# Minibinder edits against an ABM domain-containing protein

The target was an ABM domain-containing protein from a Desulfobacteraceae bacterium.

Target sequence: MTVKILIKRQFKDGALKDAHEMLTQARINAMGFKGYISSETLSGCDNPNKVNVLSLWQNKEAWDLYAKSDVRKENENKYANVLENPTEYETFILGMQM

Starting binder sequence: QDELEEIFDRFAREMRNTIDEFDNFAESVDDEDDEEEIEYAEENLGKQFAAFGKNLFKLIREELEQ

Computed backbone of the complex, before any changes:
Amino acid sequence: MTVKILIKRQFKDGALKDAHEMLTQARINAMGFKGYISSETLSGCDNPNKVNVLSLWQNKEAWDLYAKSDVRKENENKYANVLENPTEYETFILGMQM
Amino acid sequence: QDELEEIFDRFAREMRNTIDEFDNFAESVDDEDDEEEIEYAEENLGKQFAAFGKNLFKLIREELEQ
């Protein structure tokens, strides 16, 4: 069952160039993992430093393997100092559940 | 054949998303003196396209071989 992962980030003021680098590298890294489908980058309408990524994966297990990978952890660590707080995640499926 | 279509569909979705994101960014800086910001976004777009191409080639090759 496909899943959507909402990856929530709040960047510090003046860090949007680094944010571009971080998010570009994250997308490139994710493409190397089985089950990755696509991503969309979303900016807060009232706060450009609020940047979420909606990432689409074939299943939760595929996302979990990428999320635990060294390559993802290394990118998060490299850019940790330009975030106001650690990256947050919410996992969804398409449609309502019973 | 259906597998090749899925591969191209994923590639097209990723390209459309990244192009739309770039277009929105470029529109947001129209009134600012930020040529460096646009050039930087173009560089990041180029890196993403290079990665898309490498991934697409790898997936097509793997499908055609088995």

All structures and binding outcomes below were predicted by computation, and none was measured experimentally.

## 1. R13L/N44E

Binder R13, in helix 1, lay against target S38, and binder N44, in helix 2, against target T24. The mutant was predicted to bind worse than the starting design and was dropped. It could not be placed reliably on the target, so no contacts were available to explain the result or implicate either edit.

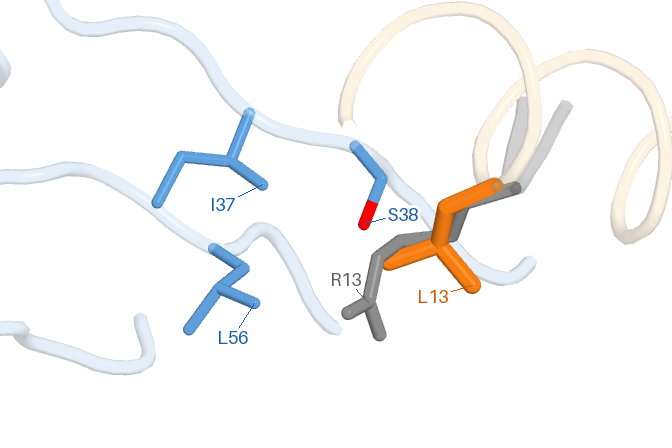
R13L near target I37, S38 and L56, with the old side chain in gray, the new one in orange and target residues in blue. Only one of the repeated predictions is pictured each time, with dashes for its possible hydrogen bonds; the description keeps to bonds found in a majority of the models.

## 2. R10S/E14T/E21H

In helix 1, R10 grazed target Y36, I37 and Q58. E14 and E21 each formed a salt bridge with target R27; E14 also hydrogen-bonded to target Y36 and the S39 backbone, and E21 to the T41 backbone. Predicted binding was greatly reduced, and the edits were discarded. No dependable pose emerged. Removing both acidic partners of R27 was a plausible cause, although no edit was isolated.

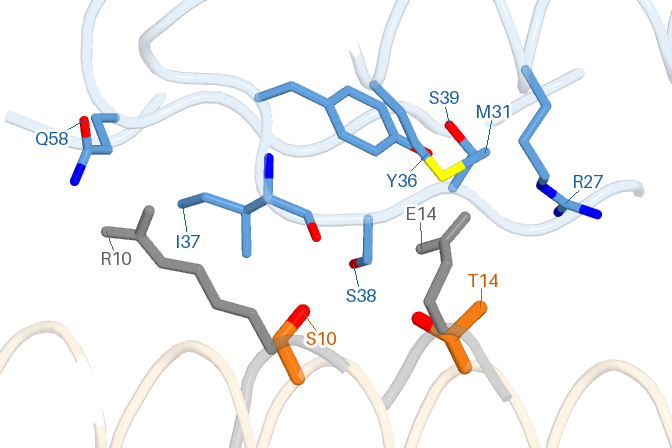
E14T and R10S, laid onto the earlier design's pose, near target R27, Y36, I37 and S38.

## 3. Y40L/N44L

In helix 2, Y40 rested on target K17, H20 and E21, hydrogen-bonding to the last, while N44 touched target T24. The mutant came out ahead in the prediction and became the best design so far. L40 retained only the K17 contact, but L44 spanned target H20, E21 and T24, and binder Q48 gained a contact with target I28. Leucine favors helices and can cover the nonpolar portions of polar side chains, which may have made the pair a better fit for this target helix.

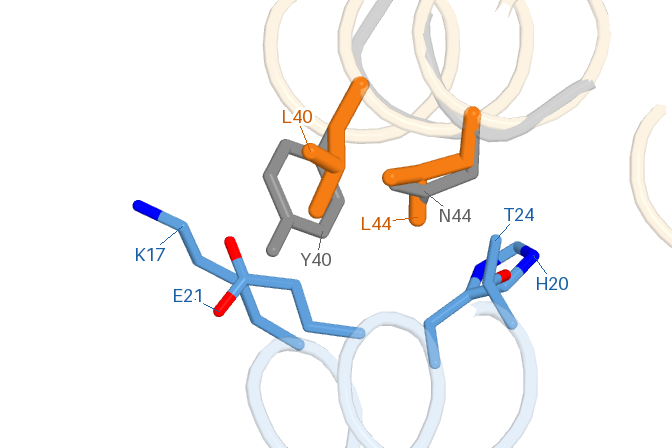
N44L and Y40L beside target K17, H20, E21 and T24.

## 4. E14L/T18V

E14 formed a salt bridge with target R27, hydrogen-bonded to Y36 and lay against Y36 and S38. One turn along helix 1, T18 touched target R27. The pair of edits was computed to be favorable and was carried forward. L14 kept the S38 contact without the polar bonds, and V18 still rested on R27. Binder A51 reached target M31, while the Q48 contact with target I28 and the F52 contact with target R27 lapsed. Nonpolar side chains may have been easier to bury here, with binder E21 still available to balance the charge of R27.

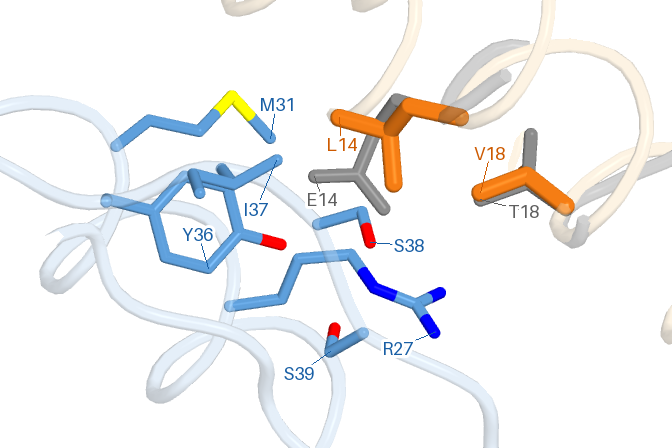
E14L and T18V near target R27, M31, Y36 and S38.

## 5. R10H/S28L/N55K

R10 touched target I37, S28 in helix 1 had no lasting target contact, and N55 in helix 2 lay against target M31. This mutant was predicted to bind worse than the best design so far and was set aside. H10 still touched I37, and L28 remained off the interface. K55 kept the M31 contact and added hydrogen bonds to the target backbone at M31 and F33. The contacts did not explain the decline.

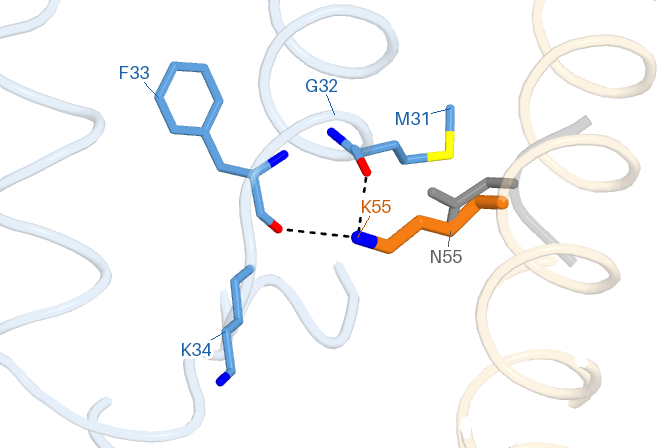
N55K beside target M31, G32, F33 and K34.

## 6. E37L/N55K

E37, in helix 2, made no consistent contact with the target, and N55 touched target M31. The combination was computed to be unfavorable and was not kept. L37 reached target K17, and K55 touched M31 and hydrogen-bonded to its backbone. Binder F52 regained target R27, while A51 lost M31. Since mutant 5 shared N55K, the cost of placing a charge beside the nonpolar methionine was a possible common cause.

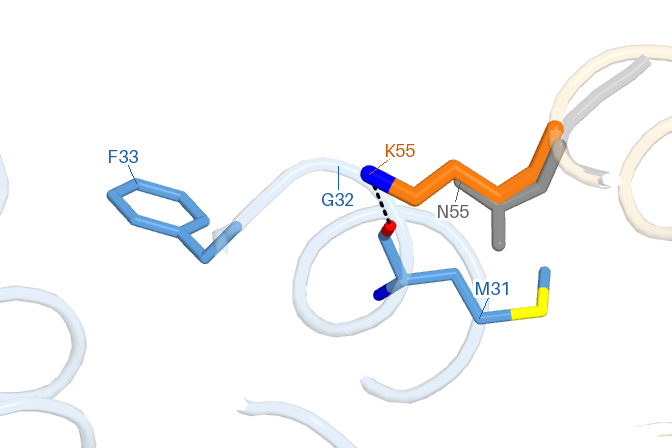
N55K next to target M31, G32 and F33.

## 7. E21D/L40Y/A51K

Binder E21 paired with target R27, lay against T41 and hydrogen-bonded to its backbone. L40 touched target K17 and E21, and A51 touched target I28 and M31. The mutant fell far behind in the prediction and was discarded. Its placement on the target was too uncertain to give contacts. A shorter acid at 21 or a large, charged residue against I28 and M31 could have disrupted the fit, and the return to Y40 may also have contributed.

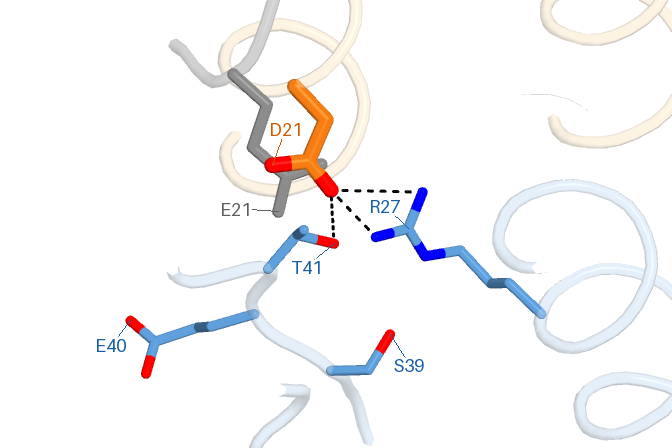
E21D near target R27, S39, E40 and T41.

## 8. F52I

F52, in helix 2, rested on target M31. With this single edit, predicted binding was improved, and the mutant became the best design so far. I52 preserved the M31 contact, while in helix 1 R13 gained a contact with target S38 and L14 with target R27. The smaller hydrophobic side chain may have let both helices settle more closely onto the target.

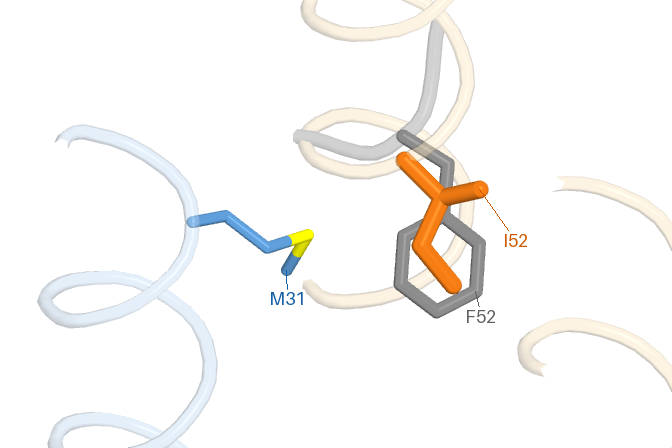
F52I beside target M31.

## 9. F11S/E21D

F11, in helix 1, had no persistent target contact, whereas E21 bridged target R27 and the T41 backbone. The mutant was predicted to bind much worse, and neither edit was retained. S11 stayed off the interface. D21 kept the salt bridge but hydrogen-bonded to the T41 side chain instead of its backbone, and binder L14 lost target R27. Aspartate's shorter reach may have strained the fit, or losing the phenylalanine may have weakened the binder's own packing.

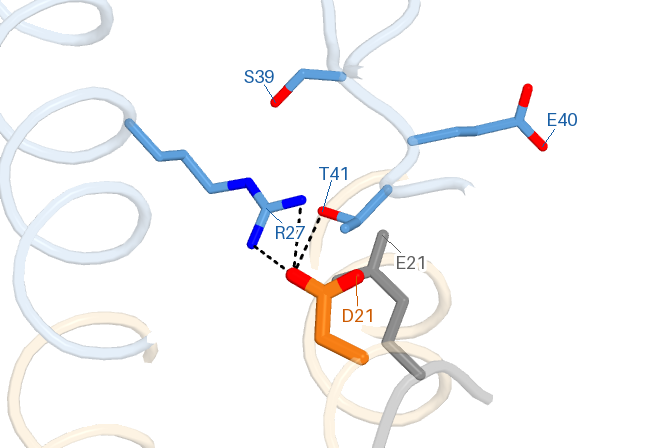
E21D with target R27, S39, E40 and T41.

## 10. D20R/E21D/K58R

D20 in helix 1 and K58 in helix 2 had no steady partner on the target, while E21 engaged target R27 and T41. These edits were computed to be strongly unfavorable and were dropped. R20 formed a salt bridge with target E40, and R58 grazed target M31. D21 again held R27 and bonded to the T41 side chain, while binder L14 lost target R27 and N17 lost target E40. The added salt bridge did not appear to offset the likely cost of shortening residue 21.

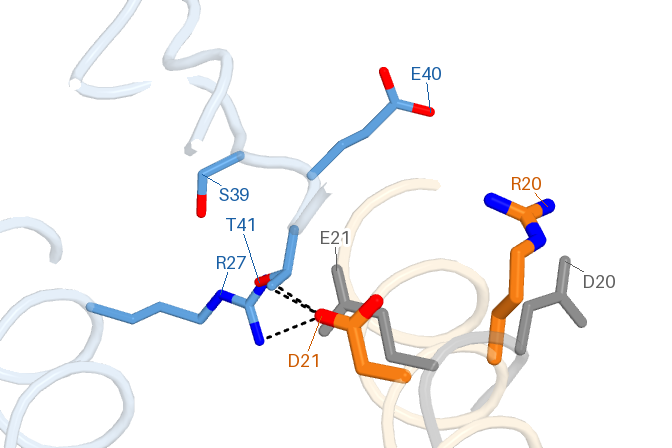
E21D and D20R near target R27, S39, E40 and T41.

## 11. E21D/F22H

E21 linked target R27 and T41, and its neighbor F22 made no regular target contact. Predicted binding was sharply reduced, so the best design so far was unchanged. H22 remained off the interface. D21 retained the salt bridge, the backbone hydrogen bond and the packing against T41, but binder L14, N17 and A51 lost target R27, E40 and M31, respectively. The shorter acid may have kept its partners only by shifting the binder, although F22H could also have played a part.

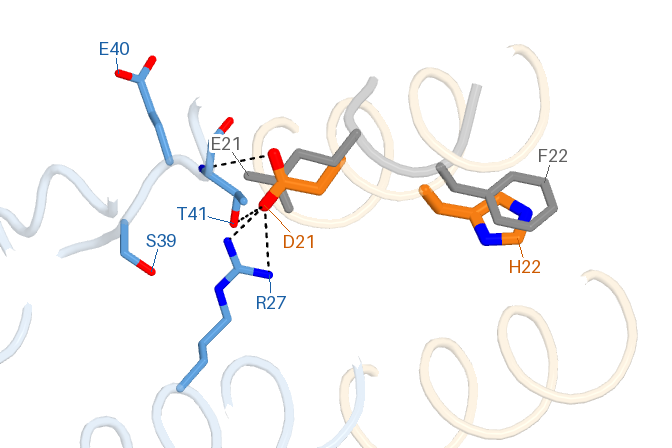
E21D and F22H near target R27, S39, E40 and T41.

## 12. R10Q/A41G/N55L

R10 lay against target I37. In helix 2, A41 and N55 only brushed target H20 and M31, respectively. The mutant was predicted to bind better and became the best design so far. Q10 kept the I37 contact and hydrogen-bonded to the target backbone at Y36 and I37, G41 remained marginal, and L55 settled against M31. Binder L14 lost target R27 and M31, and N17 lost target E40. An amide suits exposed backbone and leucine suits methionine, so either could have accounted for the gain.

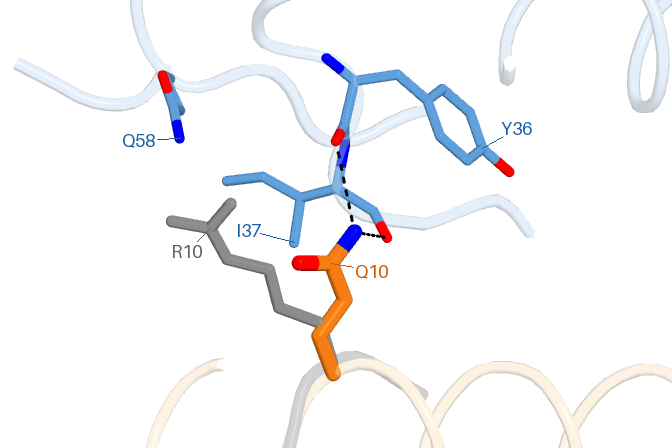
R10Q beside target Y36, I37 and Q58.

## 13. Q10H/K47L/L55K

Q10 hydrogen-bonded to the backbone of target Y36 and I37, K47 in helix 2 grazed target I28, and L55 rested on target M31. This mutant came out behind in the prediction and was not kept. H10 touched I37 without the hydrogen bonds, and L47 still only skimmed I28. K55 touched M31 and bonded to the target backbone at M31 and F33. As in mutants 5 and 6, lysine may have been a poor match for this site despite its hydrogen bonding, but it was never tested alone.

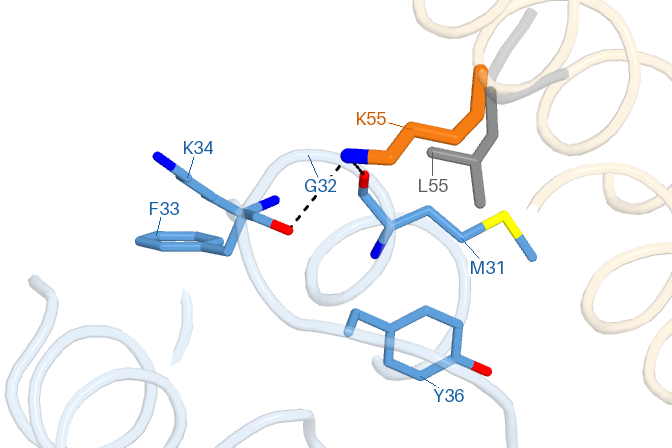
L55K among target M31, G32, F33, K34 and Y36.

## 14. E21D

Binder E21 formed its salt bridge with target R27, packed against T41 and hydrogen-bonded to the T41 backbone. On its own, the edit was computed to be highly unfavorable, and it was discarded. D21 kept the salt bridge and bonded to the T41 side chain, losing the backbone bond and the packing. This edit alone could therefore account for the large declines in mutants 7, 9, 10 and 11. Because mutant 11 had kept those T41 contacts, the likelier explanation was that glutamate's extra methylene group let it reach both partners without disturbing the overall fit.

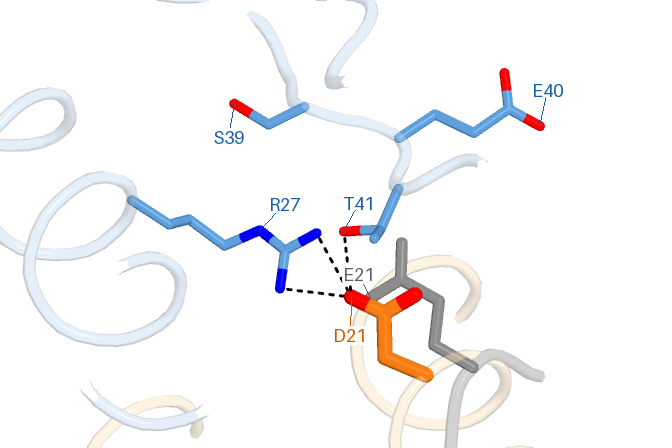
E21D alongside target R27, S39, E40 and T41.

## 15. E35P

E35, near the start of helix 2, had no sustained contact with the target. Predicted binding was essentially unchanged, and the edit was not adopted. P35 also lay away from the interface. Proline is often tolerated in the first turn of a helix, which may explain the lack of effect.

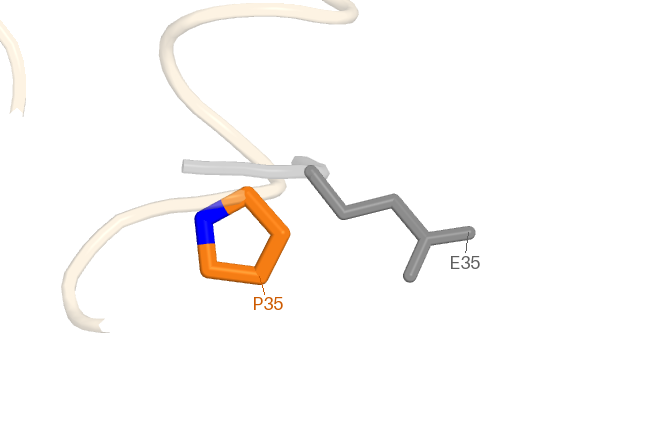
E35P, with no target residue close enough to be drawn.

## 16. Q10H/K58R

Q10 touched target I37 and bonded to the Y36 and I37 backbone, while K58 brushed target G32. The mutant came out about level with the best design so far in the prediction and was not carried forward. H10 kept only the I37 packing, and R58 hydrogen-bonded to the backbone of target M31. Either the Q10 hydrogen bonds mattered little or new contacts compensated for them. This made Q10H a less likely cause of the decline in mutant 13.

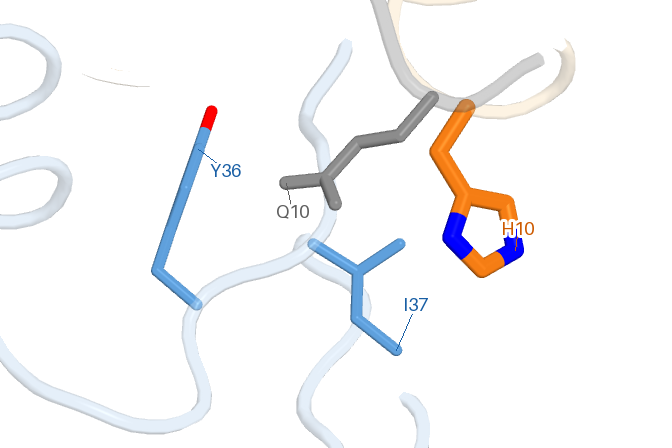
Q10H beside target Y36 and I37.

## 17. D20R

D20, in helix 1, had no stable target partner. The charge reversal was computed to be roughly neutral and was not retained. R20 made no lasting contact either, and the salt bridge with target E40 seen in mutant 10 did not recur. The position probably faced mostly toward solvent.

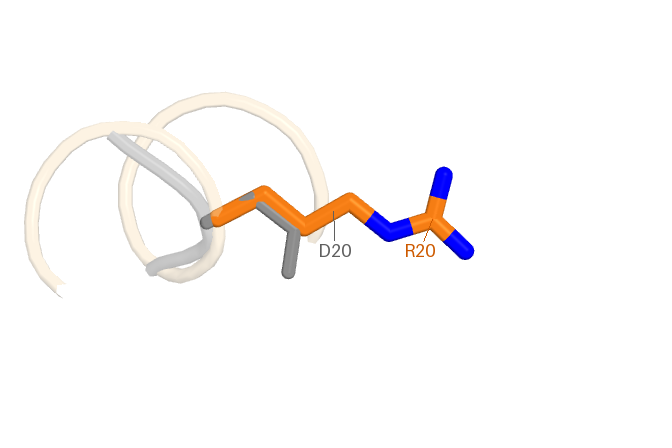
D20R, with no target residue near enough to be shown.

## 18. V18F/L55Q/K58R

V18 lay against target R27, L55 rested on target M31, and K58 grazed target G32. The mutant was predicted to bind far worse and was dropped. It yielded no trustworthy pose. Since K58R had been tolerated in mutant 16, crowding of R27 by the phenylalanine or loss of the leucine against M31 seemed more likely to be responsible.

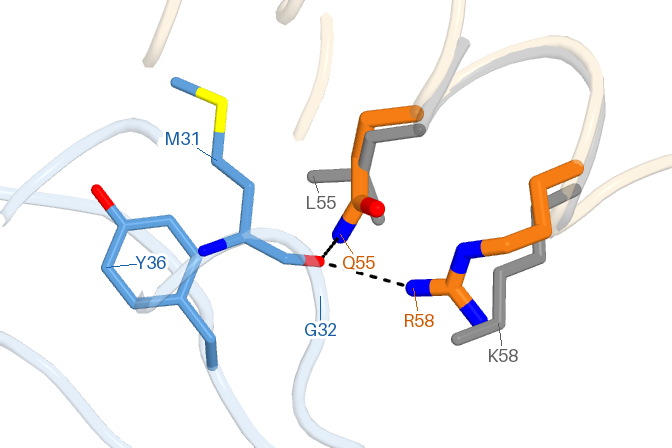
L55Q and K58R near target M31, G32 and Y36.

## Final design and interface requirements

The best design overall was mutant 12, which carried R10Q/E14L/T18V/Y40L/A41G/N44L/F52I/N55L relative to the start. It was predicted to bind far better than the starting design, and its interface was modelled with confidence.

Final binder sequence: QDELEEIFDQFARLMRNVIDEFDNFAESVDDEDDEEEIELGEELLGKQFAAIGKLLFKLIREELEQ

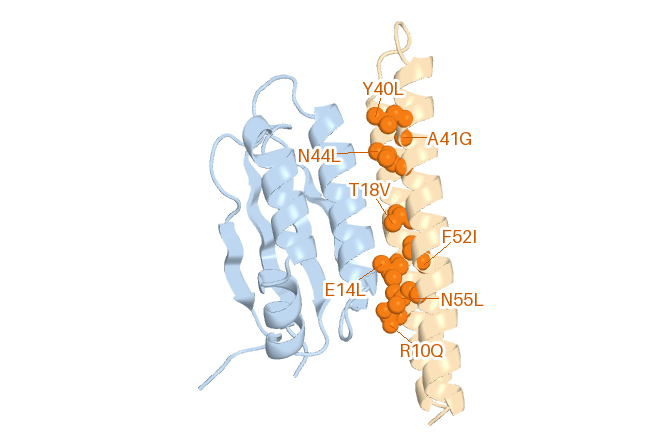
The final complex, with the target in pale blue, the binder in pale orange and side chains that differ from the start as orange spheres.

In helix 1, the predictions most clearly favored glutamate at binder position 21, linking target R27 to the T41 backbone. Around it they favored nonpolar side chains of modest size: V18 against target R27 and L14 against target Y36 and S38. Binder Q10 and N17 hydrogen-bonded to the target backbone at Y36, I37 and S39, although the Q10 bonds appeared replaceable. Binder R13 and F25, packed against target S38 and H20, completed this side.

In helix 2, the predictions favored an aliphatic face along the target helix: L40 on target K17, L44 on target H20, E21 and T24, A51 on target I28, and I52 and L55 on target M31. Binder Q48 added a hydrogen bond to target R27. Of the retained edits, only F52I was tested alone, and the rest were supported as groups.

The predictions argued most firmly against aspartate at binder position 21, despite its unchanged charge. Lysine at 55 consistently accompanied poorer predicted binding, and large residues at 18 or 51 were suspect on weaker evidence from combined edits. Edits at the outlying positions 20 and 35 offered no predicted gain, and an added hydrogen bond or salt bridge was not in itself a sign of a better design.